# Editing a nanobody against a ferredoxin subunit

The target is the ferredoxin subunit of a non-heme iron oxygenase from Alicyclobacillaceae.

Target sequence: MTWIPIGKETEVPLAEMKRFTVEDTDIAVYHLNKGWYASIDLCTHQDCSLVEGEIENEEIVCPCHGGAFNIVTGKATRMPCVAPVETFPIRVVNGLIEVDFT

Starting nanobody, numbered sequentially along the chain: QVQLVESGGGLAKPGGSLRLSCVATGTISRYSVMGWYRQAPGKDRELVAEIWPTGSTDYADSVKGRFTISRDDAKNAVYLQMSDLKSEDTAVYYCNIVESVGDYEDGSLEDYWGQGTRVTVSS

Structure prediction before any mutation:
Amino acid sequence: MTWIPIGKETEVPLAEMKRFTVEDTDIAVYHLNKGWYASIDLCTHQDCSLVEGEIENEEIVCPCHGGAFNIVTGKATRMPCVAPVETFPIRVVNGLIEVDFT
Amino acid sequence: QVQLVESGGGLAKPGGSLRLSCVATGTISRYSVMGWYRQAPGKDRELVAEIWPTGSTDYADSVKGRFTISRDDAKNAVYLQMSDLKSEDTAVYYCNIVESVGDYEDGSLEDYWGQGTRVTVSS
């Protein structure tokens, strides 16, 4: 495991999300009541940014065609999205957001 | 153990430039957060600039547009280019490097500080 610091926890308040670029890959970081989650930012249905959509409970609604994914699992939950999005381990240590790409 | 060695401080005139350097002895992860802090007489230490492993940078509002942080991971170095210096920039400048250690369930940070280099801006 290789934990990469990407930003401060204060950059993503509760119930919000933010895009971070890590090694030329855009990821979405979500701060939910249950904890912190990370996925690829690019929707698998189209080239849309998930952070530009809306969080509905534990789902992220893609802004382009209204498809959705479960934020915790990455599984597609609403058509037209079918293929899952990749998720990444994420943690907060002493106020720093860290993601594992390995 | 890791030691940080700062250099490049000194006396400057208003509107002048200085370049601070900080080199770490030993091995530092390329996944470290590197930064510069400063402490003026009678004030608390404050963040000046930081640079993340992602290449992202943050600056204090008071130095935006005048200071530039950069890093050279091959040399274990972080730099602060200071331009358009003002008397308010007079302080001791400290290098800081933070790296993550430990496994998923037991993560922690190693926090390294330099001894400081003085910058004095006066006419």
């Amino acid at each position: 495991m290789t934990w990469i610091p990407i930003g401060k926890e204060t950059e993503v308040p509760l119930a919000e999300m933010k895009r971070f670029t890590v090694e030329d890959t855009d990821i979405a970081v979500y701060h939910l009541n249950k904890g912190w989650y990370a996925s690829i930012d690019l929707c698998t249905h189209q080239d849309c940014s998930l952070v530009e959509g809306e969080i509905e409970n534990e789902e992220i609604v893609c802004p382009c065609h209204g498809g959705a994914f479960n934020i915790v699992t990455g599984k597609a939950t609403r058509m037209p999205c079918v293929a899952p999005v990749e998720t990444f381990p994420i943690r907060v240590v002493n106020g720093l957001i860290e993601v594992d790409f390995t | 153990q890791v030691q940080l060695v700062e250099s490049g401080g000194g006396l400057a005139k208003p509107g002048g430039s200085l370049r601070l350097s900080c080199v770490a002895t030993g091995t530092i992860s390329r996944y470290s957060v590197m930064g510069w802090y400063r402490q003026a007489p009678g004030k608390d230490r404050e963040l000046v600039a930081e640079i993340w492993p992602t290449g992202s940078t943050d600056y204090a509002d008071s130095v935006k547009g005048r200071f530039t942080i950069s890093r050279d991971d091959a040399k274990n170095a972080v730099y602060l280019q200071m331009s358009d210096l003002k008397s308010e920039d007079t302080a001791v400048y400290y290098c800081n490097i933070v790296e993550s250690v430990g496994d998923y369930e037991d993560g922690s940070l190693e926090d390294y500080w330099g001894q400081g280099t003085r910058v004095t801006v006066s006419s």

All structures and binding effects here are predictions from computer-built interfaces, not measurements.

## 1. What does V33->A do in the binder's CDR1?

V33->A is predicted to impair binding severely. In the parent, the best design so far, V33 rests against P5 on a target strand. With alanine, the binder cannot be placed reliably. Valine's extra methyl groups probably supply a close nonpolar fit to the proline ring that alanine is too short to make. The edit is dropped.

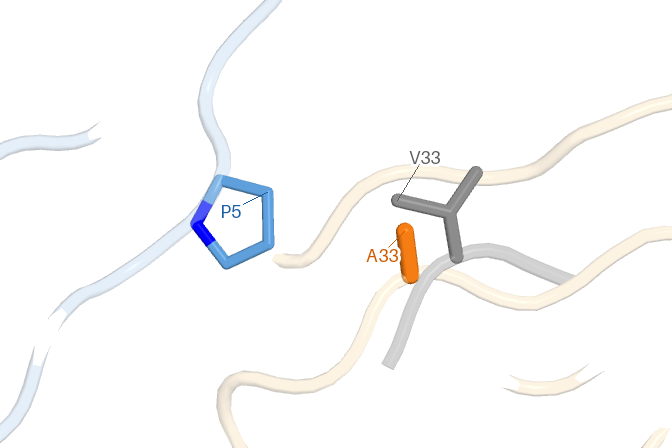
V33->A beside target P5, with the old side chain in gray, the new one in orange and target residues in blue. Here and below, any dashes link polar atoms that lie close in one sampled model; the description keeps to bonds found in a majority of the models.

## 2. How does G102->E in CDR3 affect the interface?

The modelled interface is about as good as before. Glycine and glutamate both only graze target W3, so the added charge finds no partner. Elsewhere, binder Y104 loses its backbone hydrogen bond to target R91, with no clear net cost. The parent keeps G102.

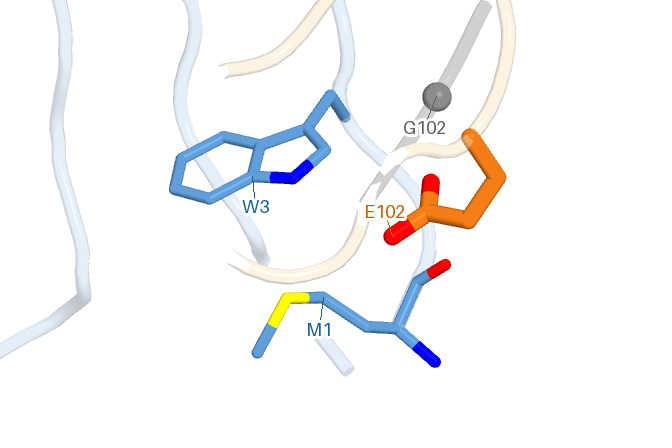
G102->E with target M1 and W3.

## 3. What follows from Y104->P in CDR3?

Y104->P is predicted to impair binding. The tyrosine lies against target M1 and W3 and makes a backbone hydrogen bond to target R91, whereas the proline variant has no dependable placement. Proline lacks an amide hydrogen and restricts backbone angles, so it may disturb how this loop meets R91. It is not kept.

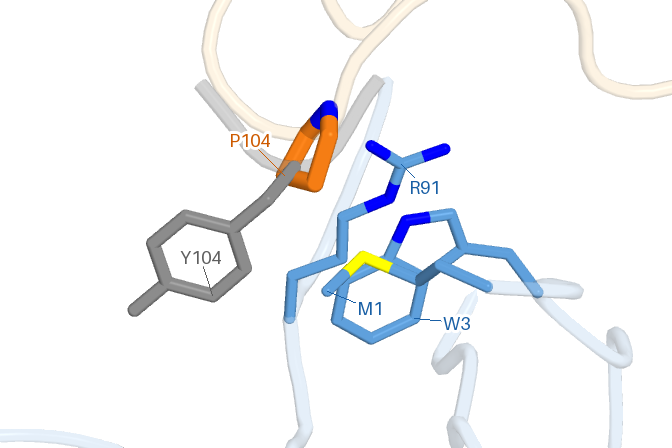
Y104->P with target M1, W3 and R91.

## 4. How does the design respond to S100->N in CDR3?

The modelled interface deteriorates. Binder S100 hydrogen-bonds to target R91 and E98, both on strands, and with asparagine the binding geometry becomes uncertain. Asparagine can form hydrogen bonds too, but its larger amide may not fit where the compact hydroxyl does. Serine stays.

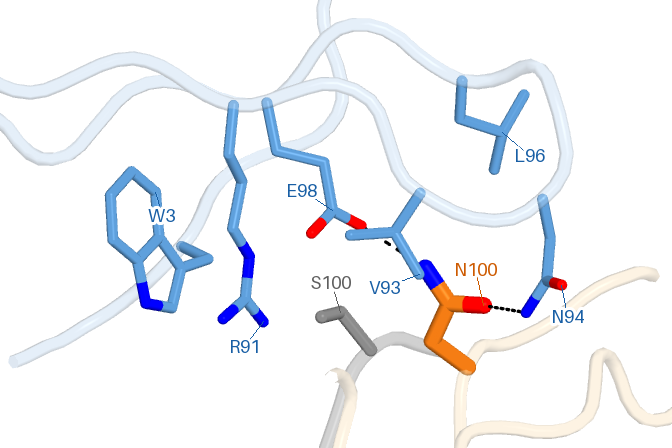
S100->N with target W3, R91, V93, N94, L96 and E98.

## 5. What happens with L109->Y in CDR3?

This edit is predicted to impair binding sharply. Binder L109 nestles against target V93, N94 and L96, a largely nonpolar patch around a turn. No trustworthy arrangement emerges with tyrosine, whose long, rigid ring and polar tip are probably a poor match for that surface. The parent is unchanged.

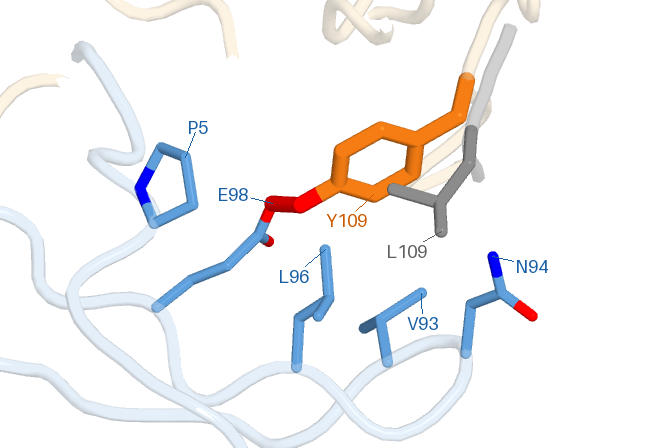
L109->Y with target P5, V93, N94, L96 and E98.

## 6. And what about L109->I?

L109->I is also predicted to impair binding, though less than tyrosine. The placement is again uncertain, so leucine's contacts with target V93, N94 and L96 cannot be confirmed for the variant. Isoleucine has the same size but branches nearer the backbone, which suggests that shape matters here as well as hydrophobicity. Leucine is retained.

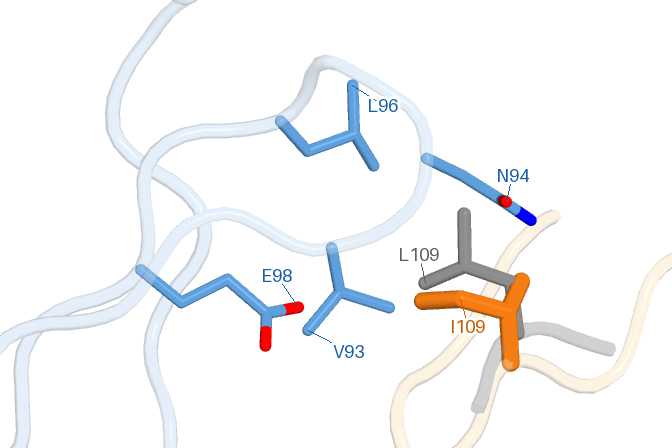
L109->I with target V93, N94, L96 and E98.

## 7. What is the effect of P53->V in CDR2?

The modelled interface deteriorates badly. Binder P53 sits against target P5, while the valine variant settles into no convincing position. Valine's branched side chain may crowd this spot or alter the CDR2 turn, although no reliable structure is available to tell. The edit is discarded.

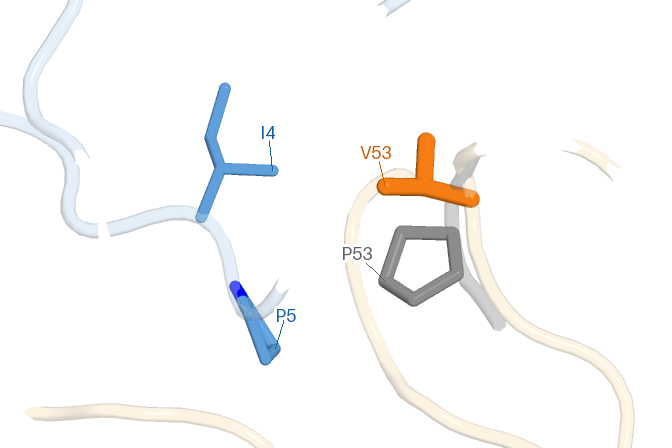
P53->V with target I4 and P5.

## 8. What does Y104->D do in CDR3?

Y104->D is predicted to improve binding. Aspartate gives up the ring's contacts with target M1 and W3 but keeps the backbone hydrogen bond to target R91. Taken with the proline result, this suggests that the backbone matters more here than the ring. A negative charge may also suit the neighbourhood of R91, though no salt bridge appears. This design becomes the parent.

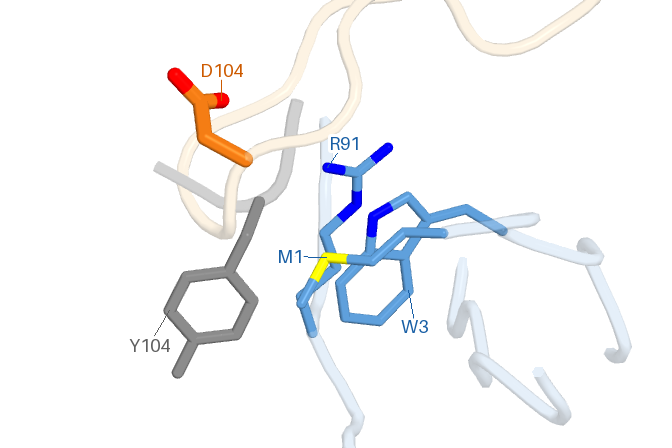
Y104->D with target M1, W3 and R91.

## 9. How does V101->I + D104->Y + D106->N + L109->I fare?

Together, these CDR3 edits are predicted to impair binding greatly. In the parent, V101 has no lasting target contact, D104 bonds through its backbone to target R91, D106 skims target R91 and V93, and L109 covers the target patch around V93. The variant cannot be positioned with confidence.

The set reverses the gain of step 8 and repeats the unfavorable edit of step 6. Both plausibly contribute, but the effects of V101->I and D106->N cannot be separated out. None is kept.

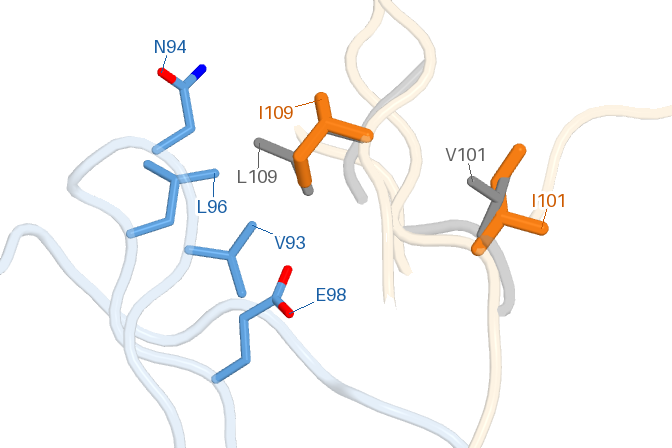
L109->I and V101->I with target V93, N94, L96 and E98.

## 10. What comes of S100->M in CDR3?

The modelled interface deteriorates steeply. In this parent, S100 hydrogen-bonds to target E98, and methionine leaves the binder's position unresolved. It removes the hydroxyl and brings a long nonpolar chain to a charged site. Alongside the asparagine result, this points to a need for something both small and polar. S100 remains.

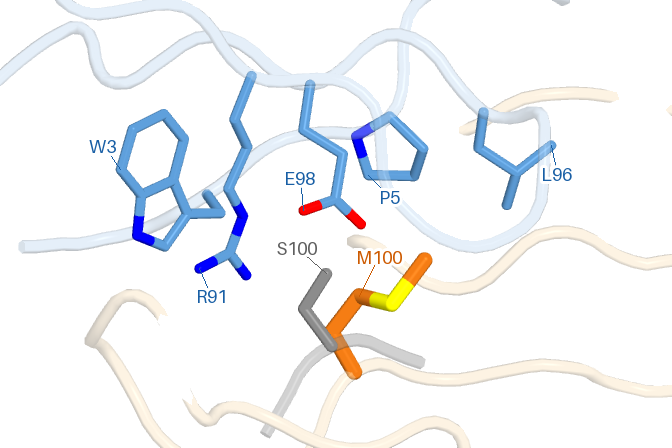
S100->M with target W3, P5, R91, L96 and E98.

## 11. What does Y31->H + V33->Y + E50->N + S108->N do?

The combination is predicted to impair binding heavily, and it yields no credible arrangement. In the parent's CDR1, Y31 lies on target T2 and I4 and hydrogen-bonds to target E23, while V33 meets target P5. E50 in CDR2 forms a salt bridge with target K8, and S108 in CDR3 only brushes target V93.

Histidine shortens the reach at 31, tyrosine adds bulk at 33, and asparagine removes the charge at 50. Any of these could be costly, so no single edit takes the blame. The parent stands.

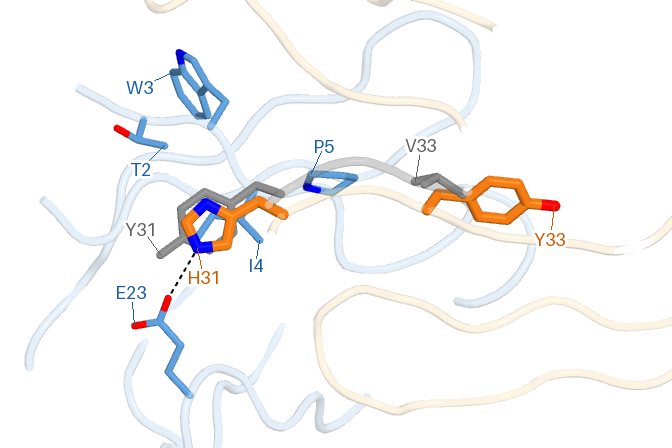
Y31->H and V33->Y with target T2, W3, I4, P5 and E23.

## 12. How does E105->Y in CDR3 compare with the parent?

Predicted binding is essentially unchanged. Binder E105 has only glancing contact with target W3 and R91, and tyrosine makes no persistent contact at all. The position seems too peripheral for either a charge or a ring to matter much. The edit is not carried forward.

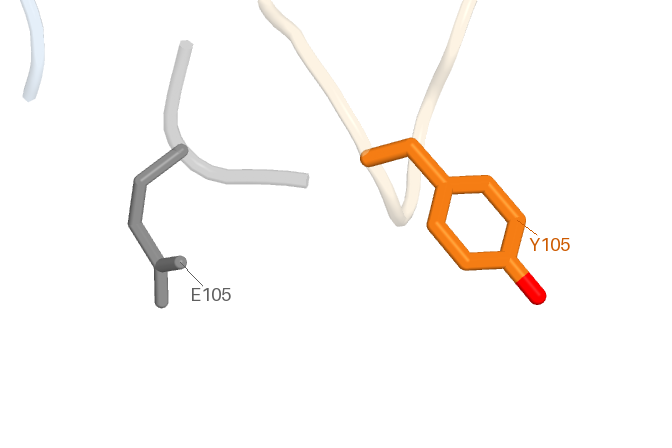
E105->Y, with the old binder laid onto the new pose and no target residue close enough to be drawn.

## 13. What happens with W52->F in CDR2?

The modelled interface improves. Binder W52 spreads across the target strand from P5 through I6 and G7 to K8, and also reaches target L96. Phenylalanine keeps these contacts except for K8, which now forms a salt bridge with binder D58. Binder T54 loses its close contact with target I6.

The smaller ring seems sufficient to cover the nonpolar surface, and may leave the lysine freer to pair with aspartate. F52 joins the parent.

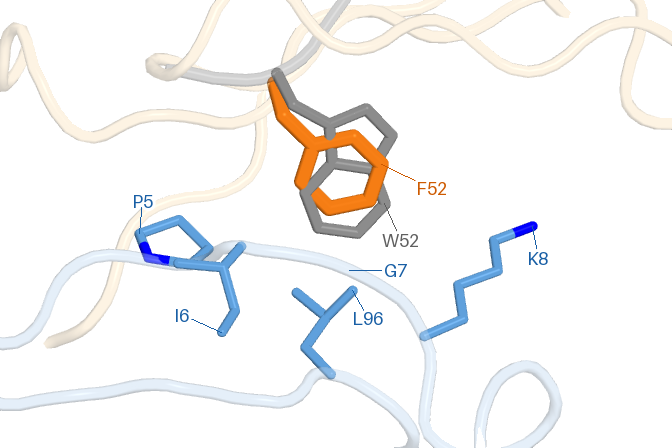
W52->F with target P5, I6, G7, K8 and L96.

## 14. What follows from D58->N + S100->A + E105->H + D106->E?

This set is predicted to impair binding by a wide margin. In CDR2, N58 replaces the salt bridge to target K8 with faint contact to target K8 and E11. In CDR3, A100 cannot make serine's hydrogen bond to target E98, while positions 105 and 106 stay at the fringe of target R91.

The lost salt bridge and hydrogen bond are the likeliest causes, though neither edit is tested alone. The whole set is dropped.

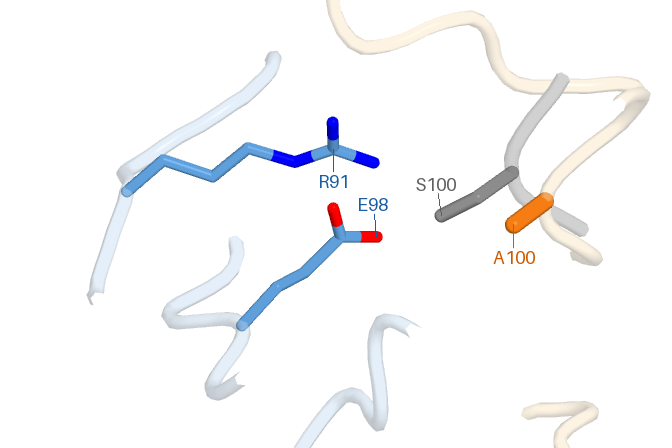
S100->A with target R91 and E98.

## 15. What is the effect of R30->H in CDR1?

R30->H is predicted to improve binding. Arginine's salt bridge with target E23 disappears, and histidine makes no regular target contact. Farther away, binder G102 gains a backbone hydrogen bond to target R91, and binder L109 loses contact with target L96.

These contacts do not clearly explain the gain, but they suggest that the salt bridge is dispensable in this setting. H30 is carried forward.

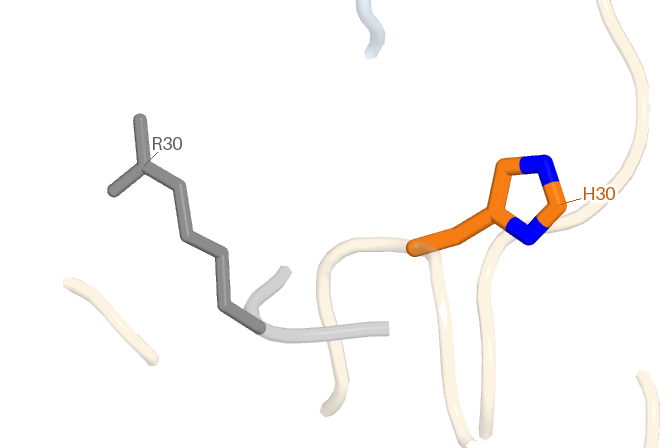
R30->H, with the old binder laid onto the new pose and no target residue close enough to be drawn.

## 16. How does the design respond to T54->F in CDR2?

The modelled interface deteriorates. Threonine lightly touches target I4, P5, I6, T21 and V22, whereas phenylalanine presses against target I4, V22 and E23. Meanwhile, binder G102 loses its backbone hydrogen bond to target R91.

The ring appears to suit the local nonpolar surface, but accommodating it in this parent may shift the binder at a cost elsewhere. The parent keeps T54.

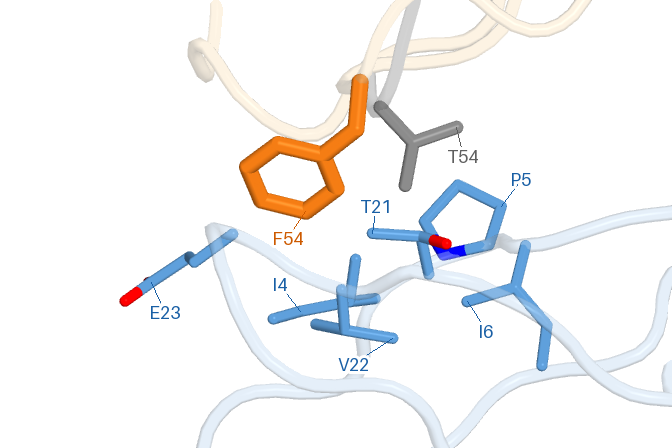
T54->F with target I4, P5, I6, T21, V22 and E23.

## 17. What does H30->R + P53->A + T54->F + S56->N do?

These edits together are predicted to improve binding, and all are kept. R30 restores the CDR1 salt bridge with target E23. In CDR2, A53 gives up proline's contact with target P5, and F54 lies against target I4, V22 and E23. Where S56 had no stable contact, N56 hydrogen-bonds to the backbone of target I6 and to target E11 on a helix.

Elsewhere, binder F52 reaches target K8, S100 bonds to target R91 again, and L109 regains target L96. Binder D103 loses a backbone hydrogen bond to target W3.

T54->F was unfavorable alone, so its surroundings matter. The small alanine may let the loop accommodate the ring, and N56 may anchor it, but no single edit can be credited.

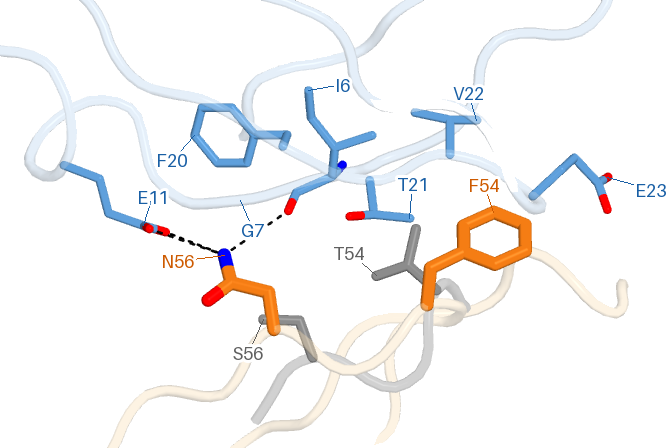
T54->F and S56->N with target I6, G7, E11, F20, T21, V22 and E23.

## The resulting design

The design from step 17 is the best overall. It differs from the start by W52->F + P53->A + T54->F + S56->N + Y104->D. Its modelled interface is confidently placed and greatly improved over the starting one.

Final sequence: QVQLVESGGGLAKPGGSLRLSCVATGTISRYSVMGWYRQAPGKDRELVAEIFAFGNTDYADSVKGRFTISRDDAKNAVYLQMSDLKSEDTAVYYCNIVESVGDDEDGSLEDYWGQGTRVTVSS

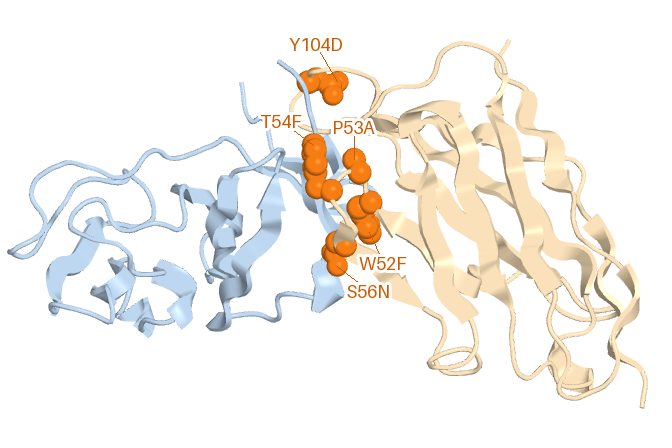
The whole final complex, with the target in pale blue, the binder in pale orange and the side chains that differ from the start as orange spheres.

## What this target wants from a binder

The predictions favor closely fitted nonpolar side chains over the target's I4 to K8 strand and the neighbouring V93 and L96. That means valine at binder position 33, phenylalanine rather than tryptophan at 52, and leucine at 109. Y31 covers target T2 and I4 in the best design, though it is never changed alone.

Around this core, they favor well-placed polar groups: a small hydroxyl at binder position 100 for target E98 and R91, and aspartate at 104 with its backbone bonded to R91. The best design also pairs acidic E50 and D58 with target K8. F54 and the hydrogen-bonding N56 are supported only as a package with A53 and R30, and the R30 salt bridge is not favored in every setting.

The predictions argue against shrinking V33, enlarging S100, replacing L109 with isoleucine or tyrosine, and placing valine at 53, proline at 104 or phenylalanine at 54 on its own. The single edits at peripheral positions 102 and 105 offer no predicted gain.